Biochemist: The target is an actinomycete MerR DNA-binding transcriptional regulator: MSIAEAARLSGVSVHTLRYYERSGMMPTTPMRTSGGTRRYGSAELEWIHTCKKLRSLGMSTDLIRRYVDLVRAGPGNEADRLHLLEAQRERVLAQQAQLSMDLEMINGKIQAYRERLEQGSADKIWSVPREP

The starting binder is a nanobody, numbered sequentially along its chain: EVQLVESGGGTVQPGGSLRLSCEVSGTIYGIEDMGWDRQAPGKQRELVATIRSDGVTNYADSVKGRFAISRDKDKNTVYLEMNNLKPEDTAVYYCDVIWALGRSADVYQSWGQGTQVTVSS

How does it sit?

Structural biologist: These structures are computed, so every binding effect is a prediction, not a measurement. CDR3 spans a mostly helical target surface including Thr16, Tyr19 and Arg55, while CDR1 and CDR2 reach the target's Tyr19, Ser23, Asp62 and Arg65. In each round, the mutated residues are the binder's and their partners are the target's.

Biochemist: What does p.Val107Ile + p.Gln109Phe do?

Structural biologist: Val107 rests on Thr16 and Tyr19, its backbone hydrogen-bonding Thr16; Gln109 lies against His15. Predicted binding is weaker. No reliable pose emerges, leaving the cause unclear.

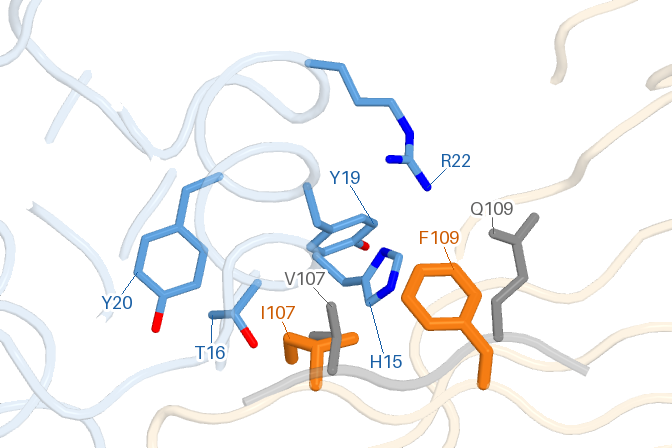
p.Val107Ile + p.Gln109Phe near target His15, Thr16 and Tyr19, with old side chains gray, new ones orange and target residues blue. Here and below, any dashes link polar atoms that lie close in one sampled model; a bond that most other predictions lack is treated as absent in the text.

Biochemist: And p.Asp33Glu + p.Asp106Glu?

Structural biologist: Asp33 hydrogen-bonds Tyr19; Asp106 touches Val12 and hydrogen-bonds Ser13 and Thr16. The pair ranks higher and becomes the current lead. Glu33 trades its hydrogen bond for a salt bridge with Arg22, while Glu106 keeps its bonds and also packs against Ser13. Longer reach probably helps.

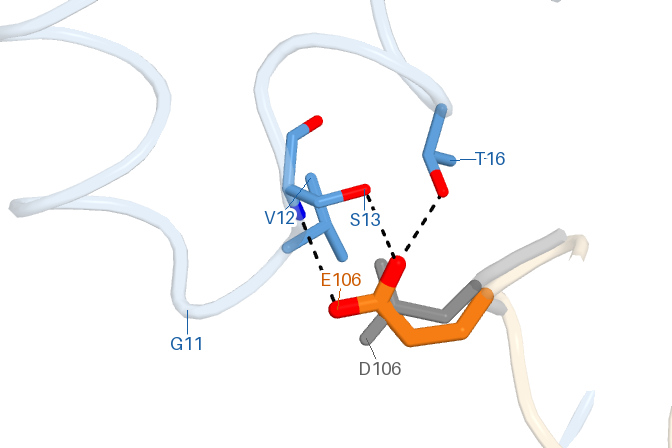
p.Asp106Glu beside target Val12, Ser13 and Thr16.

Biochemist: What about p.Ile98Ala + p.Ser104Gly + p.Glu106Leu + p.Val107Thr?

Structural biologist: Ile98 and Val107 contact Tyr19, Ser104's backbone bonds to Arg55, and Glu106 holds Ser13 and Thr16. Predicted binding is far weaker, with no trustworthy pose. Leucine cannot replace glutamate's side-chain hydrogen bonds, and reduced hydrophobic packing may contribute.

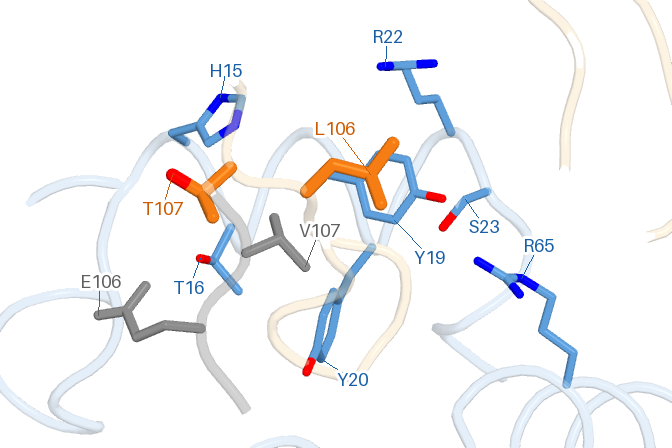
p.Glu106Leu + p.Val107Thr overlaid on the earlier pose, near target Thr16 and Tyr19.

Biochemist: Then p.Arg52Ser + p.Arg103Pro?

Structural biologist: Arg52 bonds to Ser23's backbone and lies against the like-charged Arg65; Arg103 bonds to Ser56's backbone and Gln95. This ranks much lower, and its placement is uncertain. Both replacements remove long hydrogen-bond donors, and proline may distort CDR3.

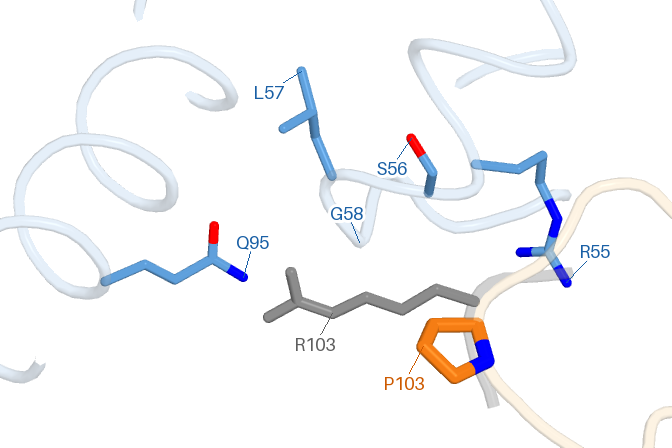
p.Arg103Pro near target Ser56, Gly58 and Gln95.

Biochemist: How does p.Arg52His + p.Val107Leu fare?

Structural biologist: Arg52 engages Ser23, and Val107 sits over Thr16 and Tyr19. The pair is predicted to weaken binding greatly. Without a dependable pose, histidine's shorter reach and leucine's different branching are only suspects.

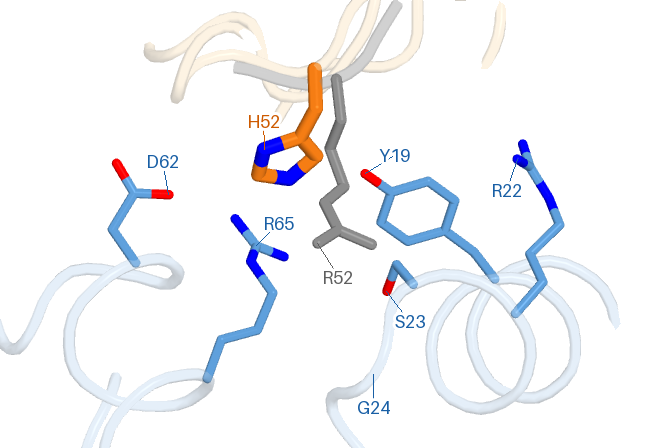
p.Arg52His near target Ser23 and Arg65.

Biochemist: And p.Arg103Leu + p.Glu106Leu?

Structural biologist: Arg103 bonds to Ser56 and Gln95, Glu106 to Ser13 and Thr16. The variant ranks far lower and finds no convincing placement, plausibly because hydrocarbon side chains cannot satisfy those polar partners.

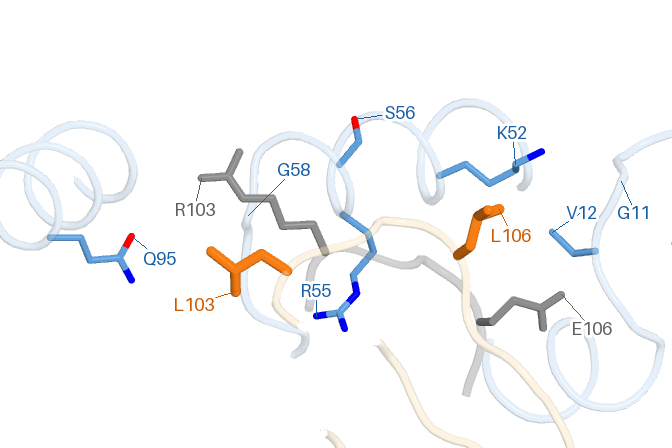
p.Arg103Leu + p.Glu106Leu near target Val12, Ser56 and Gln95.

Biochemist: What happens with p.Ala100Trp + p.Tyr108Asn?

Structural biologist: Ala100 only grazes Arg55, as Tyr108 does His15. Predicted binding is weaker. Trp100 reaches Tyr20, Met25, Arg55 and Thr61, and Asn108 stays peripheral, but the binder's Glu32 and Ser53 lose contacts. The bulky ring may displace neighboring loops.

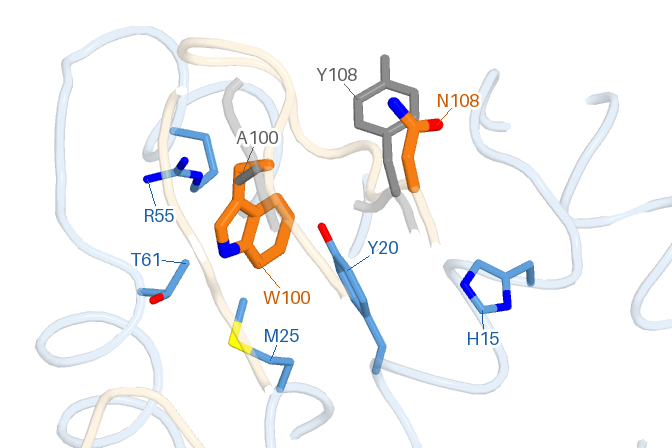
p.Ala100Trp + p.Tyr108Asn with target His15, Tyr20, Met25 and Arg55.

Biochemist: How about p.Glu32Ser + p.Arg52Gln?

Structural biologist: Glu32 bonds to Tyr19 and Thr61 and pairs with Arg65, which Arg52 also adjoins. Predicted binding is essentially unchanged, so the current lead stays. Both new residues hydrogen-bond Arg65, and Gln52 retains Ser23. Relieving repulsion may offset the lost salt bridge.

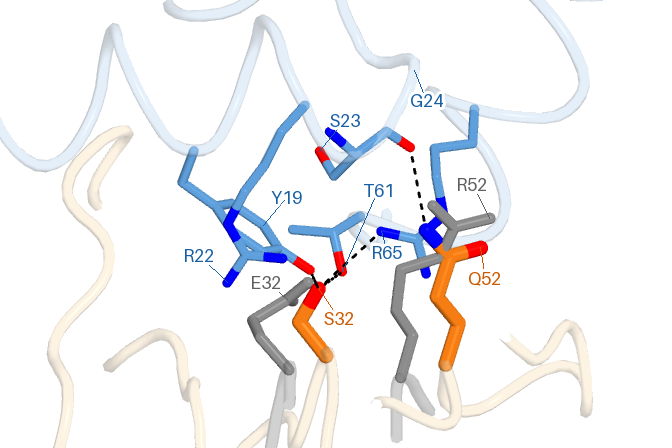
p.Glu32Ser + p.Arg52Gln near target Tyr19, Ser23, Thr61 and Arg65.

Biochemist: And p.Gly30Arg + p.Ile98Trp + p.Ala100Ser + p.Val107Ile?

Structural biologist: Gly30 has no lasting partner, Ala100 brushes Arg55, and Ile98 and Val107 rest on Tyr19. Predicted binding is stronger, making this the current lead. Arg30 forms a salt bridge with Asp62, Ser100 hydrogen-bonds Arg55, and Trp98 and Ile107 cover Tyr19, though the binder's Glu32 releases Arg65. The added polar contacts may help, but no mutation can claim the credit alone.

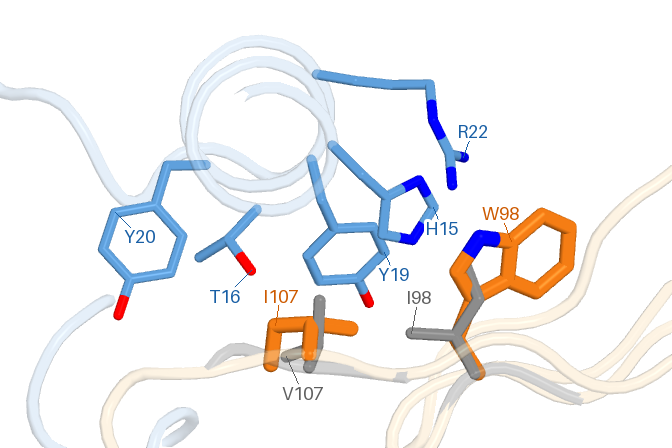
p.Val107Ile + p.Ile98Trp around target Thr16, Tyr19 and Arg22.

Biochemist: What does p.Arg52Lys + p.Ser100Glu do?

Structural biologist: Arg52 bonds to Ser23's backbone, Ser100 to Arg55. This ranks far lower. Glu100 gains a salt bridge with Arg55, but that arginine loses its bonds to the binder's backbone at Leu101 and Ser104, and Lys52 merely touches Ser23. The new charge pair apparently cannot repay those losses.

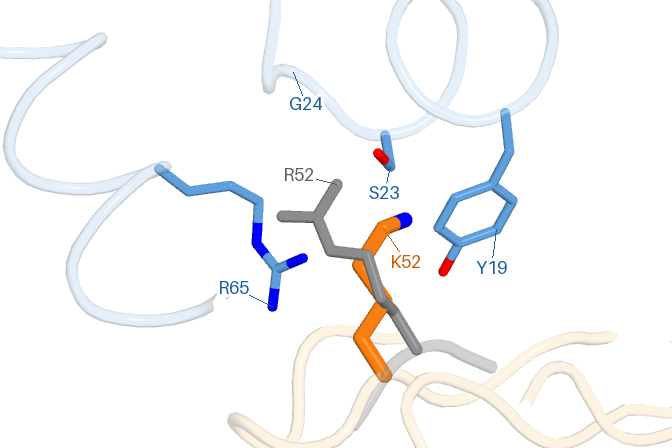
p.Arg52Lys near target Ser23 and Arg65.

Biochemist: Then p.Trp98Ile + p.Gly102Arg + p.Arg103Gly + p.Glu106Asp?

Structural biologist: Trp98 covers Tyr19, Gly102 skims Arg55 and Gly58, Arg103 holds Ser56 and Gln95, and Glu106 holds Ser13 and Thr16. The set is predicted to weaken binding. Ile98 and Asp106 keep similar contacts, but Arg102 finds no stable partner and Gly103 loses the hydrogen bonds. Arginine's role seemingly does not transfer one position along.

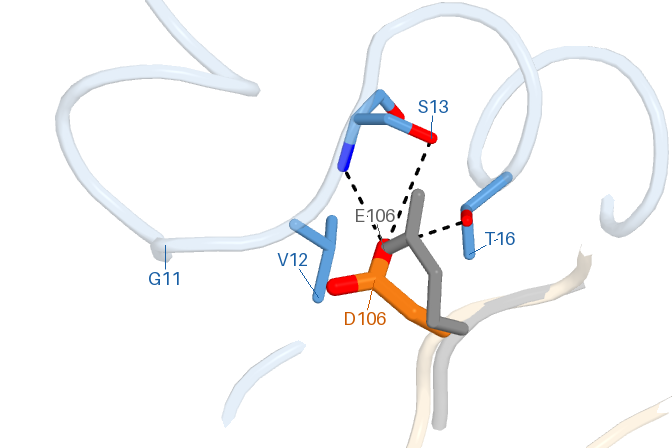
p.Glu106Asp beside target Val12, Ser13 and Thr16.

Biochemist: And p.Arg103Trp + p.Ser104Glu?

Structural biologist: Arg103 engages Ser56 and Gln95, while Ser104's backbone bonds to Arg55. The pair ranks lower. Glu104 preserves that backbone bond, but Trp103 makes only glancing contact, suggesting that bulk cannot replace arginine's hydrogen bonds.

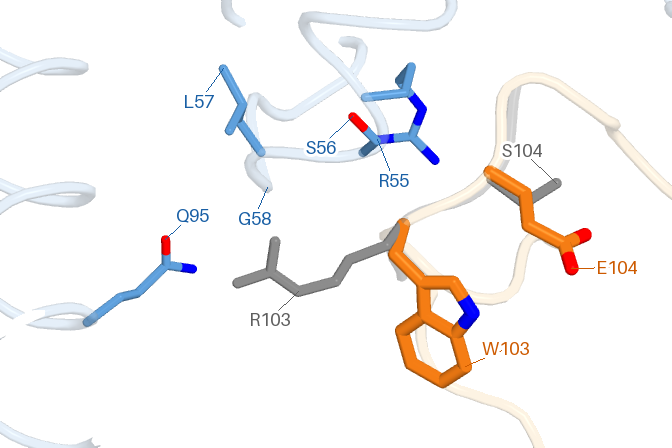
p.Arg103Trp + p.Ser104Glu near target Arg55, Ser56 and Gln95.

Biochemist: What about p.Ala105Ile + p.Gln109Glu?

Structural biologist: Ala105 touches Lys52 and bonds to Tyr20 through its backbone; Gln109 lies against His15. The pair is predicted to strengthen binding and becomes the current lead. Ile105 gives up that bond but nestles among Val12, Tyr20, Cys51 and Lys52, while Glu109 stays on His15. Filling this largely nonpolar pocket is the likely benefit.

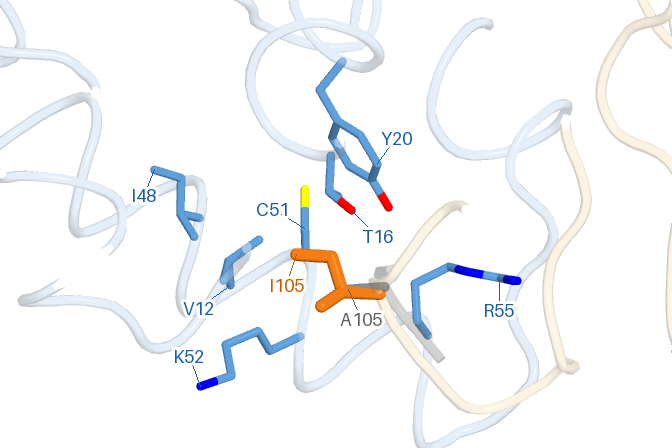
p.Ala105Ile among target Val12, Tyr20, Cys51 and Lys52.

Biochemist: How does p.Ile105Val + p.Glu106Tyr compare?

Structural biologist: Ile105 occupies that pocket, and Glu106 bonds to Ser13 and Thr16. Predicted binding is much weaker. Val105 regains the Tyr20 bond but misses Cys51; Tyr106 bonds to Gly11's backbone in place of Ser13 and Thr16. Poorer filling and lost polar anchoring could both matter.

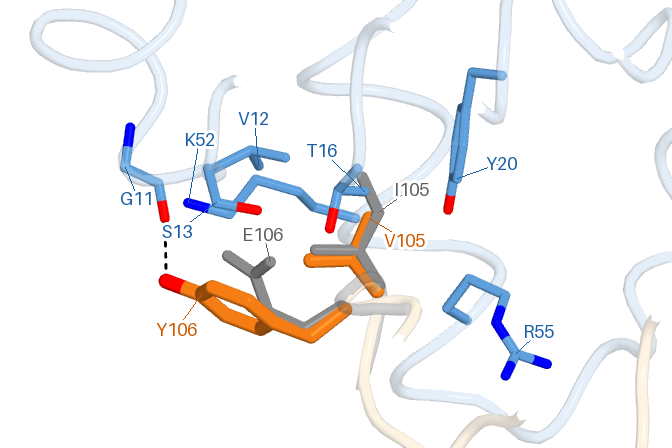
p.Ile105Val + p.Glu106Tyr near target Gly11, Ser13, Thr16 and Tyr20.

Biochemist: And p.Glu32Asp + p.Asp54Glu?

Structural biologist: Glu32 now pairs with Arg55 and bonds to Thr61; Asp54 pairs with Arg65, close to Asp62. This ranks lower. Asp32 keeps only the Thr61 bond, while Glu54 retains Arg65 but presses against Asp62. A lost salt bridge and crowded negative charges may explain it.

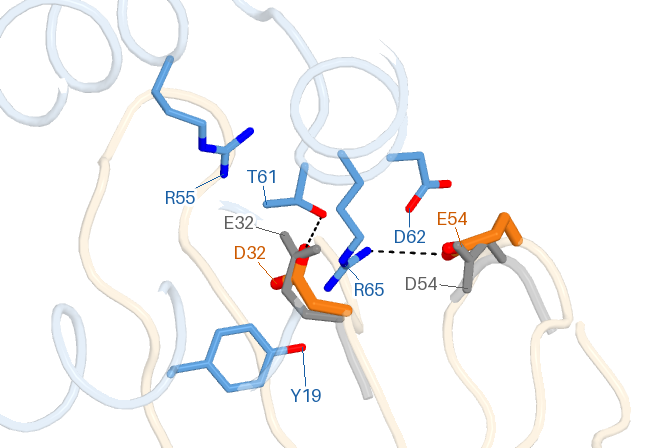
p.Glu32Asp + p.Asp54Glu near target Arg55, Thr61, Asp62 and Arg65.

Biochemist: What happens with p.Glu106Gln + p.Glu109Leu?

Structural biologist: Glu106 touches Val12 and bonds to Ser13 and Thr16; Glu109 rests on His15. Predicted binding is weaker. Gln106 keeps those bonds and adds Gly11, and Leu109 still meets His15, so the contacts offer little explanation. Losing negative charge might matter.

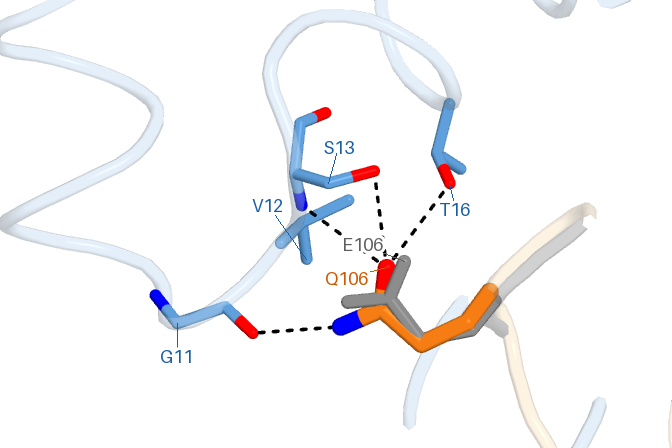
p.Glu106Gln beside target Gly11, Ser13 and Thr16.

Biochemist: And p.Glu32Ala + p.Arg103Met?

Structural biologist: Glu32 holds Arg55 and Thr61; Arg103 holds Ser56 and Gln95. The variant ranks far lower. Ala32 only touches Tyr19, and Met103 keeps Ser56 but loses Gln95. The binder's Arg30 also leaves Asp62 and approaches Arg55, so a disrupted polar network probably contributes.

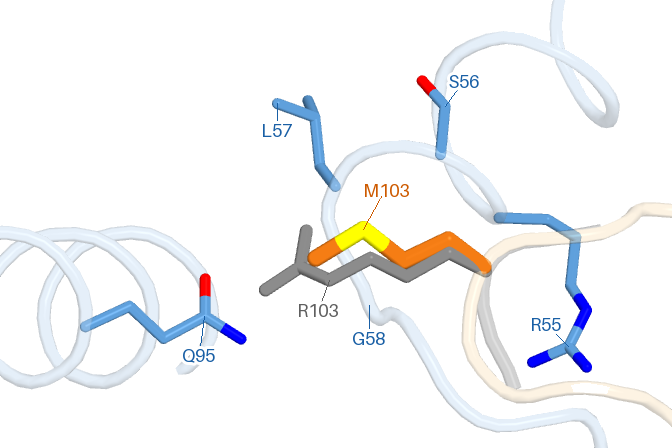
p.Arg103Met near target Arg55, Ser56 and Gln95.

Biochemist: Which design is best overall?

Structural biologist: The one combining p.Gly30Arg + p.Asp33Glu + p.Ile98Trp + p.Ala100Ser + p.Ala105Ile + p.Asp106Glu + p.Val107Ile + p.Gln109Glu. Its predicted binding is far stronger than the starting design's, though confidence in the interface is moderate.

Its sequence is: EVQLVESGGGTVQPGGSLRLSCEVSGTIYRIEEMGWDRQAPGKQRELVATIRSDGVTNYADSVKGRFAISRDKDKNTVYLEMNNLKPEDTAVYYCDVWWSLGRSIEIYESWGQGTQVTVSS

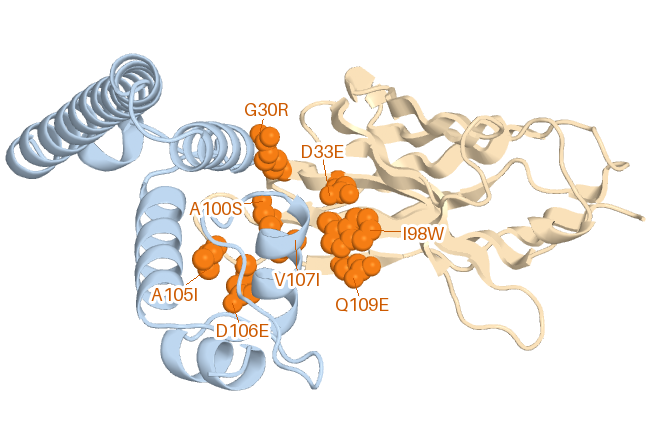
The final complex, with target pale blue, binder pale orange and side chains that differ from the start as orange spheres.

Biochemist: So what does this target want from a binder?

Structural biologist: The predictions favor hydrophobic packing with polar anchors, although mutations always come in groups, so individual preferences are inferred. Binder Ile105 fills the pocket by target Tyr20 and Cys51, while Trp98 and Ile107 cover target Tyr19. Position 106 favors an acid facing target Ser13 and Thr16, and 103 an arginine reaching Ser56 and Gln95. Position 52 suits a long donor to the target's Ser23 backbone: arginine, or glutamine alongside Ser32. Small, polar Ser100 suits target Arg55. The binder's Arg30, Glu32, Glu33 and Asp54 complement the target's Asp62, Arg55, Arg22 and Arg65, respectively.

The predictions argue against nonpolar or aromatic replacements at 103 and 106, larger residues at 100, shrinking Ile105, and crowding target Asp62 with acids. An added contact appears to help little if it costs established hydrogen bonds.